Designing an antibody Fv against YtxJ

The target is YtxJ, a bacillithiol system redox-active protein from Gracilibacillus; the sequence may be one domain of it. The site is a largely helical surface bordered by loops and a strand.

Target sequence: MDIQQLRTIEEFQEIADNNSSFVIMKHSLTCPISAEANRQFENYREEATIPLFRLYVQEVRELSNYIAEHYGVKHESPQVIQLINGQAVKHLNHDSITTENLKTIG

Starting antibody: VH: EVKLEESGGGLVQAGGSMKLSCVASGFTLRYWNMNWVRQSPEKGLEWVAEIKDKVNSYATHYAESVKGRFSISRDDSRSTVYLQMNNLRAEDTGIYYCTRAKQVRFRLLDYWGQGTSVTVSS VL: DIVLTQSPASLAVSPGQRATISCRPSESVLKNGDNYMNWFQQKPGQPPKLLIYAASNLASGVPARFTGSGSGTDFSLNIHPMEEDDIAMYFCQQSLQLPLTFGGGTKLEIK

Numbering runs sequentially along each chain, not by an antibody scheme. All structures and binding outcomes here are computed estimates, and none has been measured. Each trial alters the best design so far, called the parent.

Imagine heavy-chain D53Y + R105S, where Asp53 hydrogen-bonds to the target's Gln13 and Arg105 lies against its Asp17 and Ser20, with a backbone hydrogen bond to Asp17. How would affinity compare with the parent's? It is predicted to be far lower. No reliable pose emerges, so the damage cannot be traced to either change.

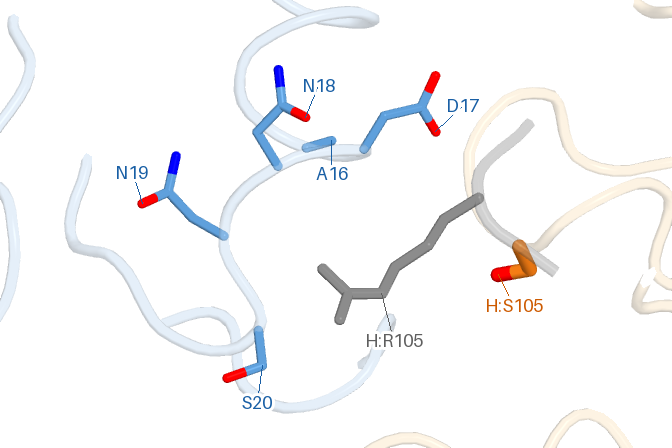
Heavy-chain R105S, laid onto the parent's pose near the target's Asp17 and Ser20, with the old side chain gray, the new one orange and target residues blue. Here and below, any dashes link polar atoms that lie close in one sampled model; some don't hold up in repeat predictions, and the text doesn't count them.

Does heavy-chain F27W + R105L bind more tightly or more loosely, given that Phe27 only grazes the target's Glu69 and Arg105 meets Asp17 and Ser20? Far more loosely, by prediction, again without a dependable pose. Leucine removes a positive charge beside an acidic residue, but the bulkier tryptophan could also be responsible.

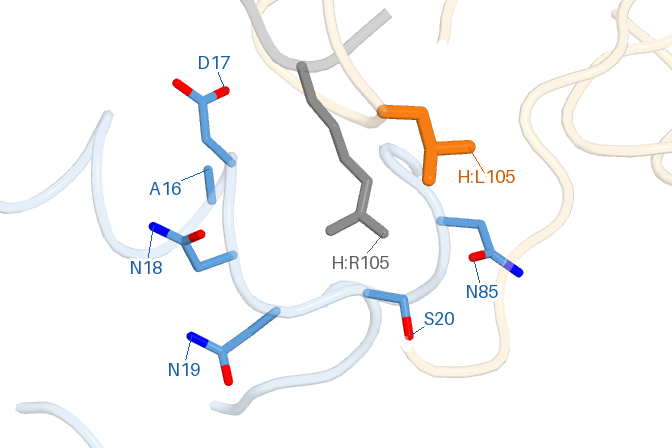
Heavy-chain R105L beside the target's Asp17, Ser20 and Asn85.

Heavy-chain Thr28 hydrogen-bonds to the target's Glu69 through both backbone and side chain, while heavy-chain Gln103 has no steady contact. Is it true that T28I + Q103M leaves binding unaffected? Yes, predicted binding is essentially unchanged, and the parent stays. Ile28 keeps the backbone bond and rests on Glu69, and Met103 reaches the target's Ala16 and Gly86. These gains may offset the lost hydroxyl bond and heavy-chain Phe106's lost contact with Asn85.

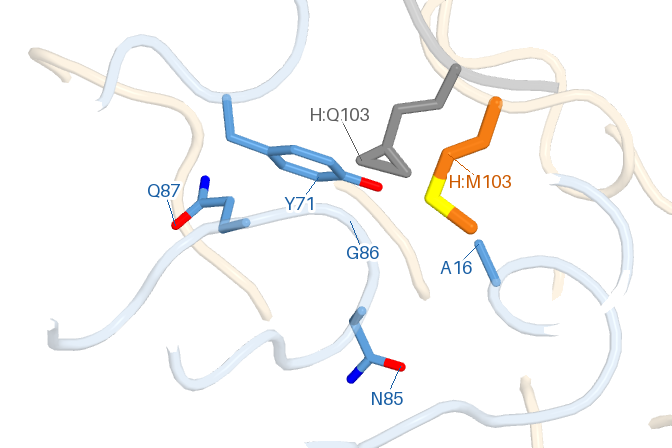
Heavy-chain Q103M near the target's Ala16 and Gly86.

Would heavy-chain D53E + light-chain Y53K make the binder better, replacing an aspartate bonded to the target's Gln13 and a framework tyrosine that lies against and hydrogen-bonds to its Gln87? Probably not; it looks far worse in the prediction. With no trustworthy pose, the longer acid and the new positive charge both remain suspects.

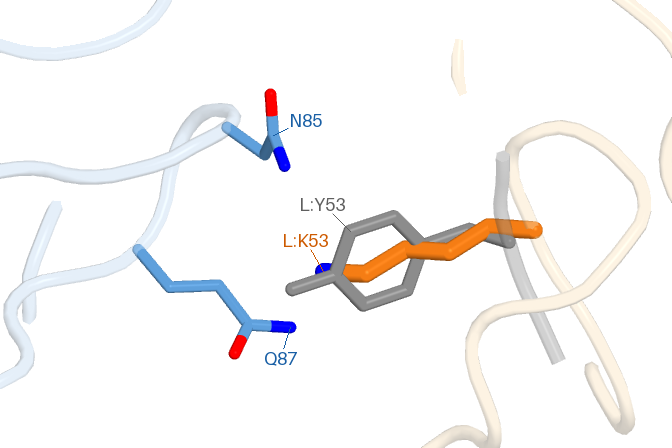
Light-chain Y53K near the target's Asn85 and Gln87.

Suppose the only change is heavy-chain F27K, at the residue that grazes the target's Glu69. What happens to affinity? The predicted value falls sharply, and no convincing pose is found. So faint a contact cannot explain this. Phe27 may instead support the first heavy-chain binding loop, a role that neither lysine nor the earlier tryptophan need fill.

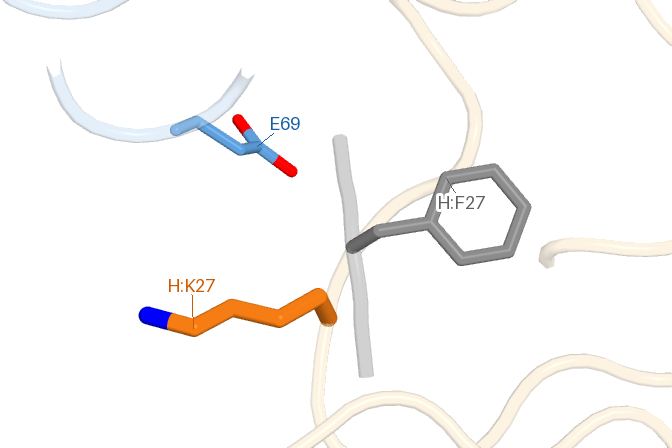
Heavy-chain F27K near the target's Glu69.

Heavy-chain Ala101 has no steady target contact, and light-chain Tyr53 bonds to and lies against the target's Gln87. Is binding tighter or looser with heavy-chain A101L + light-chain Y53L? It is predicted to be tighter, and this becomes the parent. Leu101 makes no steady contact either, and Leu53 only brushes Asn85 and Gln87. However, heavy-chain Val104 moves from the target's Gln13 and Asp17 to His70 and Tyr71, and heavy-chain Trp32 settles against Glu69. The benefit may be this indirect reseating, though neither change can be credited alone.

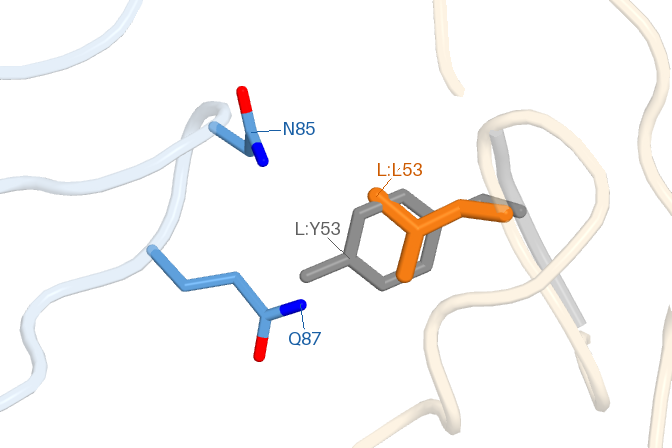
Light-chain Y53L near the target's Asn85 and Gln87.

Heavy-chain Asp53 now only skims the target's Gln13 and Tyr66. Is binding indifferent to D53I? Yes, the computed result is about the same, so the parent stays. Ile53 lightly touches those residues and Ile9, while heavy-chain Tyr31 loses its contact with Ile9. The aspartate's charge seems dispensable in this parent.

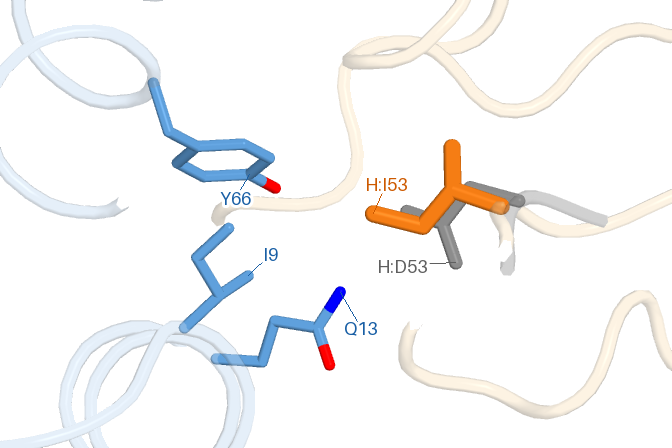
Heavy-chain D53I near the target's Ile9, Gln13 and Tyr66.

Would light-chain L58F, at a leucine that scarcely reaches the target's Gln87, improve the binder? Probably not; predicted binding looks unchanged, and the leucine stays. Phe58 hydrogen-bonds to Gln87, but through its backbone, so the larger ring appears to add little.

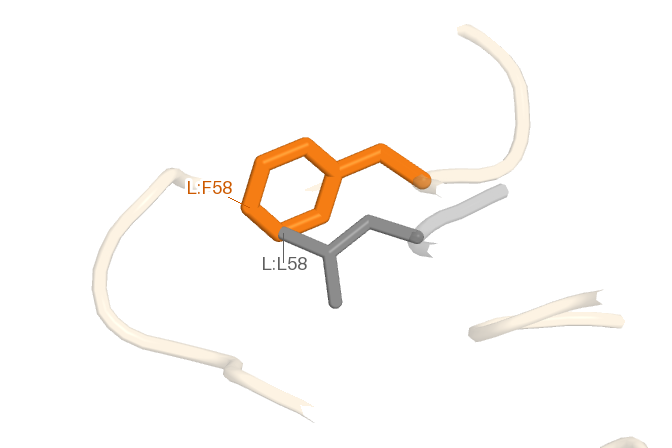
Light-chain L58F, with no target residue close enough to be drawn.

Picture heavy-chain V104L alone, where the valine rests on the target's His70 and Tyr71. How does affinity compare? It is predicted to be higher, and the change is carried forward. Leu104 keeps those neighbors and adds Phe12, Gln13, Ala16 and Tyr66. Its extra reach probably fills a largely hydrophobic, aromatic hollow between the target's helices that valine only partly occupies.

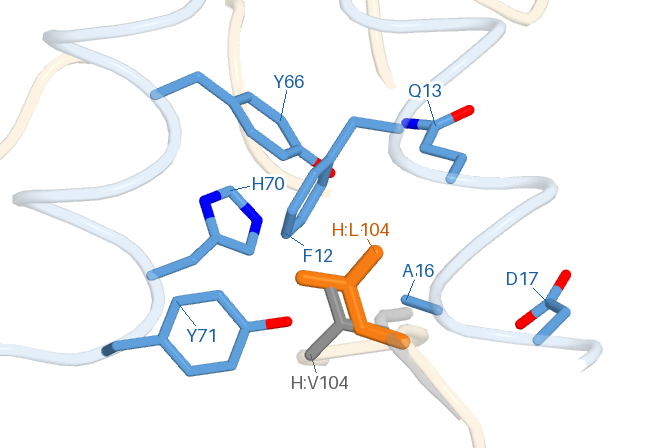
Heavy-chain V104L among the target's Phe12, Gln13, Ala16, Tyr66, His70 and Tyr71.

Heavy-chain Trp32 bonds to the target's Glu69 and lies against Glu69 and His70, while heavy-chain Arg105 bonds to Asp17 and lies along Asp17 and Ser20. Does W32H + R105T tighten or loosen binding? The model predicts much looser binding. His32 bonds to and touches His70 but leaves Glu69, and Thr105 shifts to Gly86. Giving up both acidic partners probably outweighs the new bonds, including one from light-chain Asp34 to the target's Ser20.

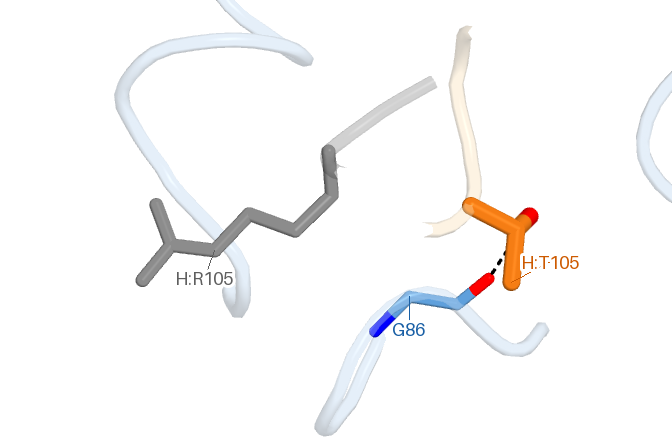
Heavy-chain R105T near the target's Gly86, with the old binder laid onto the new pose.

Heavy-chain Leu104 fills the hollow between the helices, and light-chain Leu53 now rests on the target's Gln87. Would binding stay the same with heavy-chain L104P + light-chain L53Y? No, it is predicted to drop. The restored tyrosine bonds to Gln87 and the Asn85 backbone, but Pro104 keeps only Phe12, Gln13 and Ala16, losing Tyr66, His70 and Tyr71. Polar bonds at the rim apparently do not repay that lost packing, although the changes are not separated.

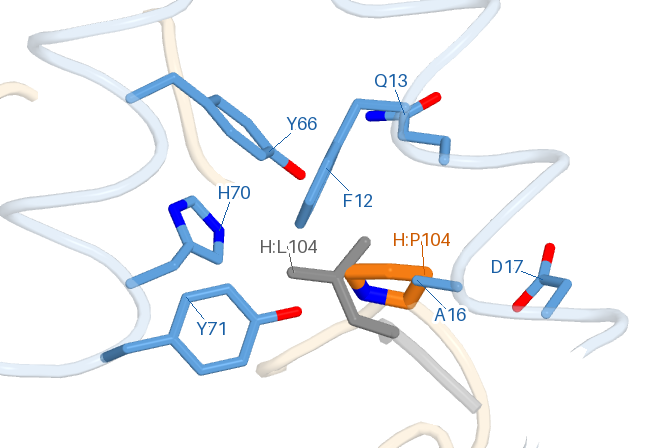
Heavy-chain L104P among the target's Phe12, Ala16, Tyr66, His70 and Tyr71.

Heavy-chain Tyr31 spreads over the target's Ile9, Glu62, Asn65, Tyr66 and Glu69, bonding to Glu62 and, by its backbone, to His70; heavy-chain Arg105 holds Asp17 and Ser20. Is Y31F + R105V an improvement? Probably not; the prediction is far worse. Phe31 keeps most of the packing but loses Ile9 and both bonds, and Val105 touches only Gly86. The missing hydroxyl and the departure from Asp17 may both contribute.

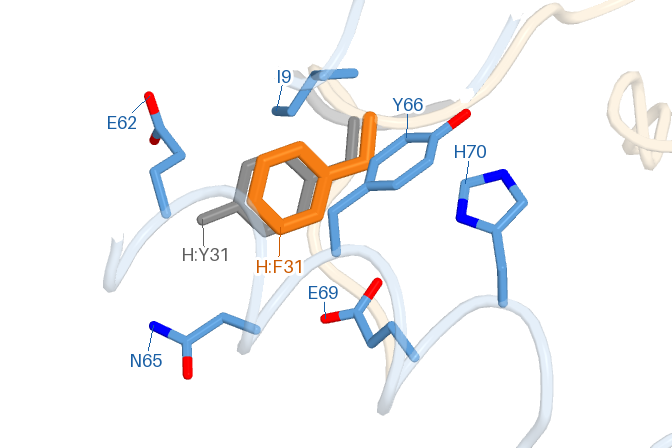
Heavy-chain Y31F near the target's Ile9, Glu62, Asn65, Tyr66, Glu69 and His70.

Consider heavy-chain T28A + R105H, at the threonine bonded to the target's Glu69 and the arginine on Asp17 and Ser20. Where does affinity go? It is predicted to go down. Ala28 retains only the backbone bond, and heavy-chain Tyr31 slips off Glu62 and Asn65. His105 still bonds to Asp17, adds a bond to the Ala16 backbone and touches Ser20, which may explain why the loss is milder than with threonine or valine there.

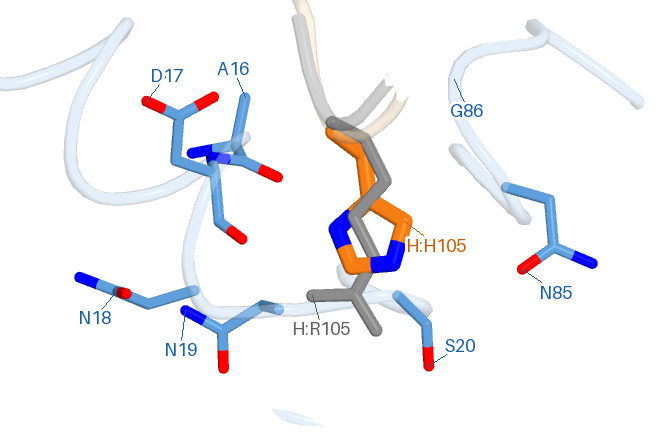
Heavy-chain R105H near the target's Ala16, Asp17 and Ser20.

Heavy-chain Gln103 now just brushes the target's Asp17, as light-chain Leu58 does Gln87. Does heavy-chain Q103D + light-chain L58I bind more tightly or more loosely? More tightly, according to the prediction, and it becomes the parent. Asp103 has no steady target contact and Ile58 still only brushes Gln87, but heavy-chain Phe106 gains contact with Ser20 and Gly86. A subtle repositioning of its loop is plausible, with neither change isolated as the cause.

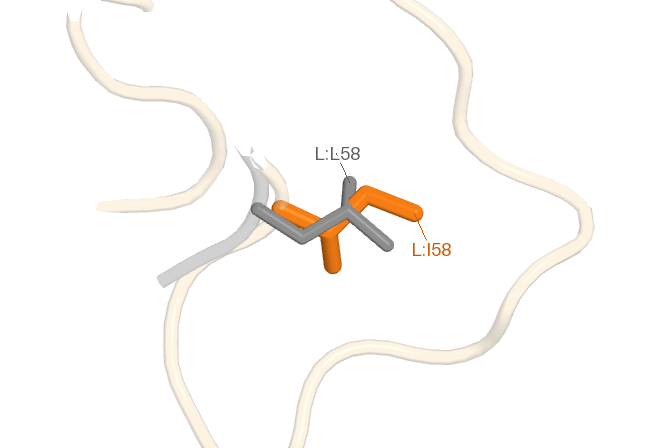
Light-chain L58I, with no target residue near enough to appear.

Heavy-chain Phe106 covers the target's Ser20, Asn85 and Gly86, and light-chain Leu53 rests on Gln87. Is it true that heavy-chain F106S + light-chain L53I makes no difference? No, predicted binding falls. Ser106 has no steady contact, Ile53 hardly reaches Gln87, and heavy-chain Arg105 stops lying against Asp17. Serine is probably too small to replace the ring, though the isoleucine may share the blame.

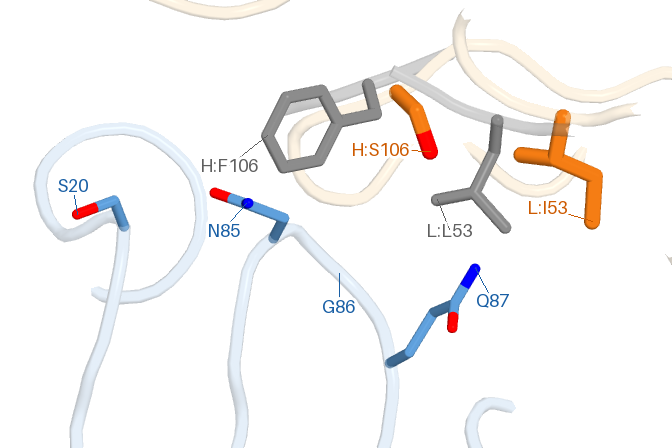
Heavy-chain F106S + light-chain L53I near the target's Ser20, Asn85, Gly86 and Gln87.

Would heavy-chain R105Y + light-chain D34G help, with Arg105 on the target's Asp17 and Ser20, and Asp34 grazing Ser20? Probably not; modelled binding is about equal, so the parent stays. Tyr105 bonds to Asp17 through its backbone and lies across Asp17, Asn19, Ser20 and Asn85. Gly34 has no steady contact, and heavy-chain Phe106 leaves Ser20 and Gly86. At least in this pairing, broad coverage seems able to replace a positive charge.

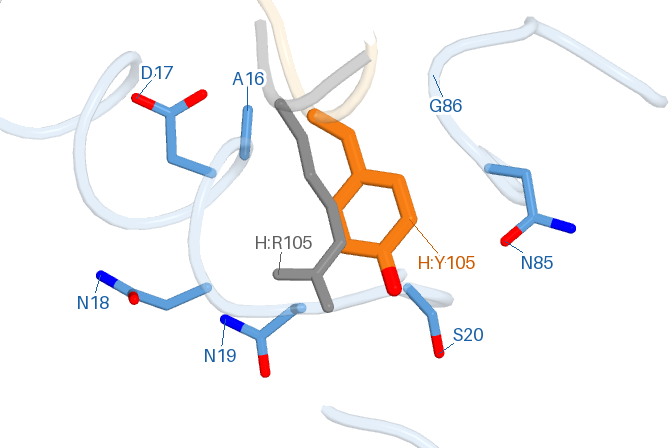
Heavy-chain R105Y near the target's Asp17, Asn19, Ser20 and Asn85.

Imagine heavy-chain T28H + light-chain N57V, where Thr28 bonds to the target's Glu69 and Asn57 skims Asn85 and Gln87. How would affinity compare? It is predicted to be lower. His28 keeps the bonds and adds packing, and Val57 skims the same residues, so local contacts do not explain the drop. The cost may lie elsewhere, as heavy-chain Arg105 loses packing on Asp17 and heavy-chain Phe106 leaves Ser20 and Gly86.

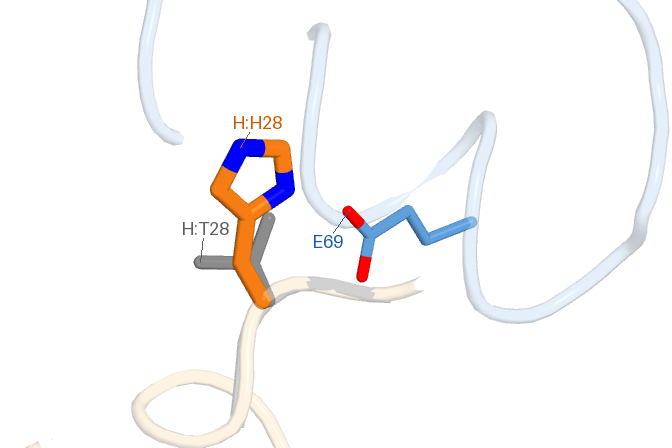
Heavy-chain T28H beside the target's Glu69.

Heavy-chain Asn56 hydrogen-bonds to the target's Gln13, and heavy-chain Arg105 lies on Asp17 and Ser20. Is N56L + R105W tighter or looser? Its predicted binding is far looser. Leu56 cannot make that side-chain bond, and heavy-chain Asp53 loses its own bond to Gln13, which it makes in this parent. Trp105 has a backbone bond to Asp17 and touches Ser20 and Asn85 but does not lie against Asp17. Lost polar pairing and the bulky ring could each contribute.

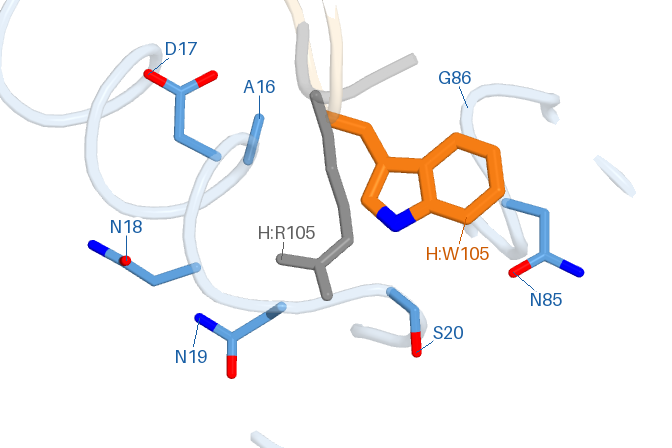
Heavy-chain R105W near the target's Asp17, Ser20 and Asn85.

The best design overall carries heavy-chain A101L + Q103D + V104L and light-chain Y53L + L58I. It is predicted to bind far better than the starting antibody, with a confidently modelled interface.

Final antibody: VH: EVKLEESGGGLVQAGGSMKLSCVASGFTLRYWNMNWVRQSPEKGLEWVAEIKDKVNSYATHYAESVKGRFSISRDDSRSTVYLQMNNLRAEDTGIYYCTRLKDLRFRLLDYWGQGTSVTVSS VL: DIVLTQSPASLAVSPGQRATISCRPSESVLKNGDNYMNWFQQKPGQPPKLLILAASNIASGVPARFTGSGSGTDFSLNIHPMEEDDIAMYFCQQSLQLPLTFGGGTKLEIK

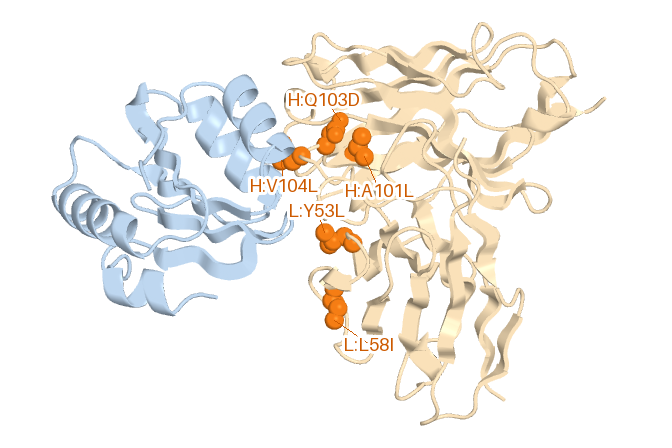
The whole final complex, with the target pale blue, the binder pale orange and side chains that differ from the start as orange spheres.

The predictions favor a hydrophobic side chain of leucine's reach at heavy-chain 104, filling the hollow around the target's Phe12, Ala16, Tyr66, His70 and Tyr71. This is the only gain traced to a single change. Nearby, they favor a large ring at heavy-chain 106 over Ser20, Asn85 and Gly86, and a residue at 105 that lies along Asp17 and Ser20: arginine, or possibly tyrosine. Heavy-chain Lys102 adds bonds to the His70 and Gly86 backbones.

Along the helices, the favored design keeps heavy-chain Tyr31 and Trp32, aromatics that also hydrogen-bond to Glu62 and Glu69. Heavy-chain Arg30 forms a salt bridge with Glu62, Thr28 bonds to Glu69, Val55 rests on Ile9 and Glu10, and Asp53 and Asn56 bond to Gln13. Leucine suffices at light-chain 53 beside Gln87.

The predictions argue against lysine at heavy-chain 27 and, less certainly because the changes come in pairs, against small or aliphatic residues at 105, shrinking 32 or 106, proline at 104, and removing the polar groups at 31 and 56. Residues that hardly touch the target still deserve care, since they may position the ones that do.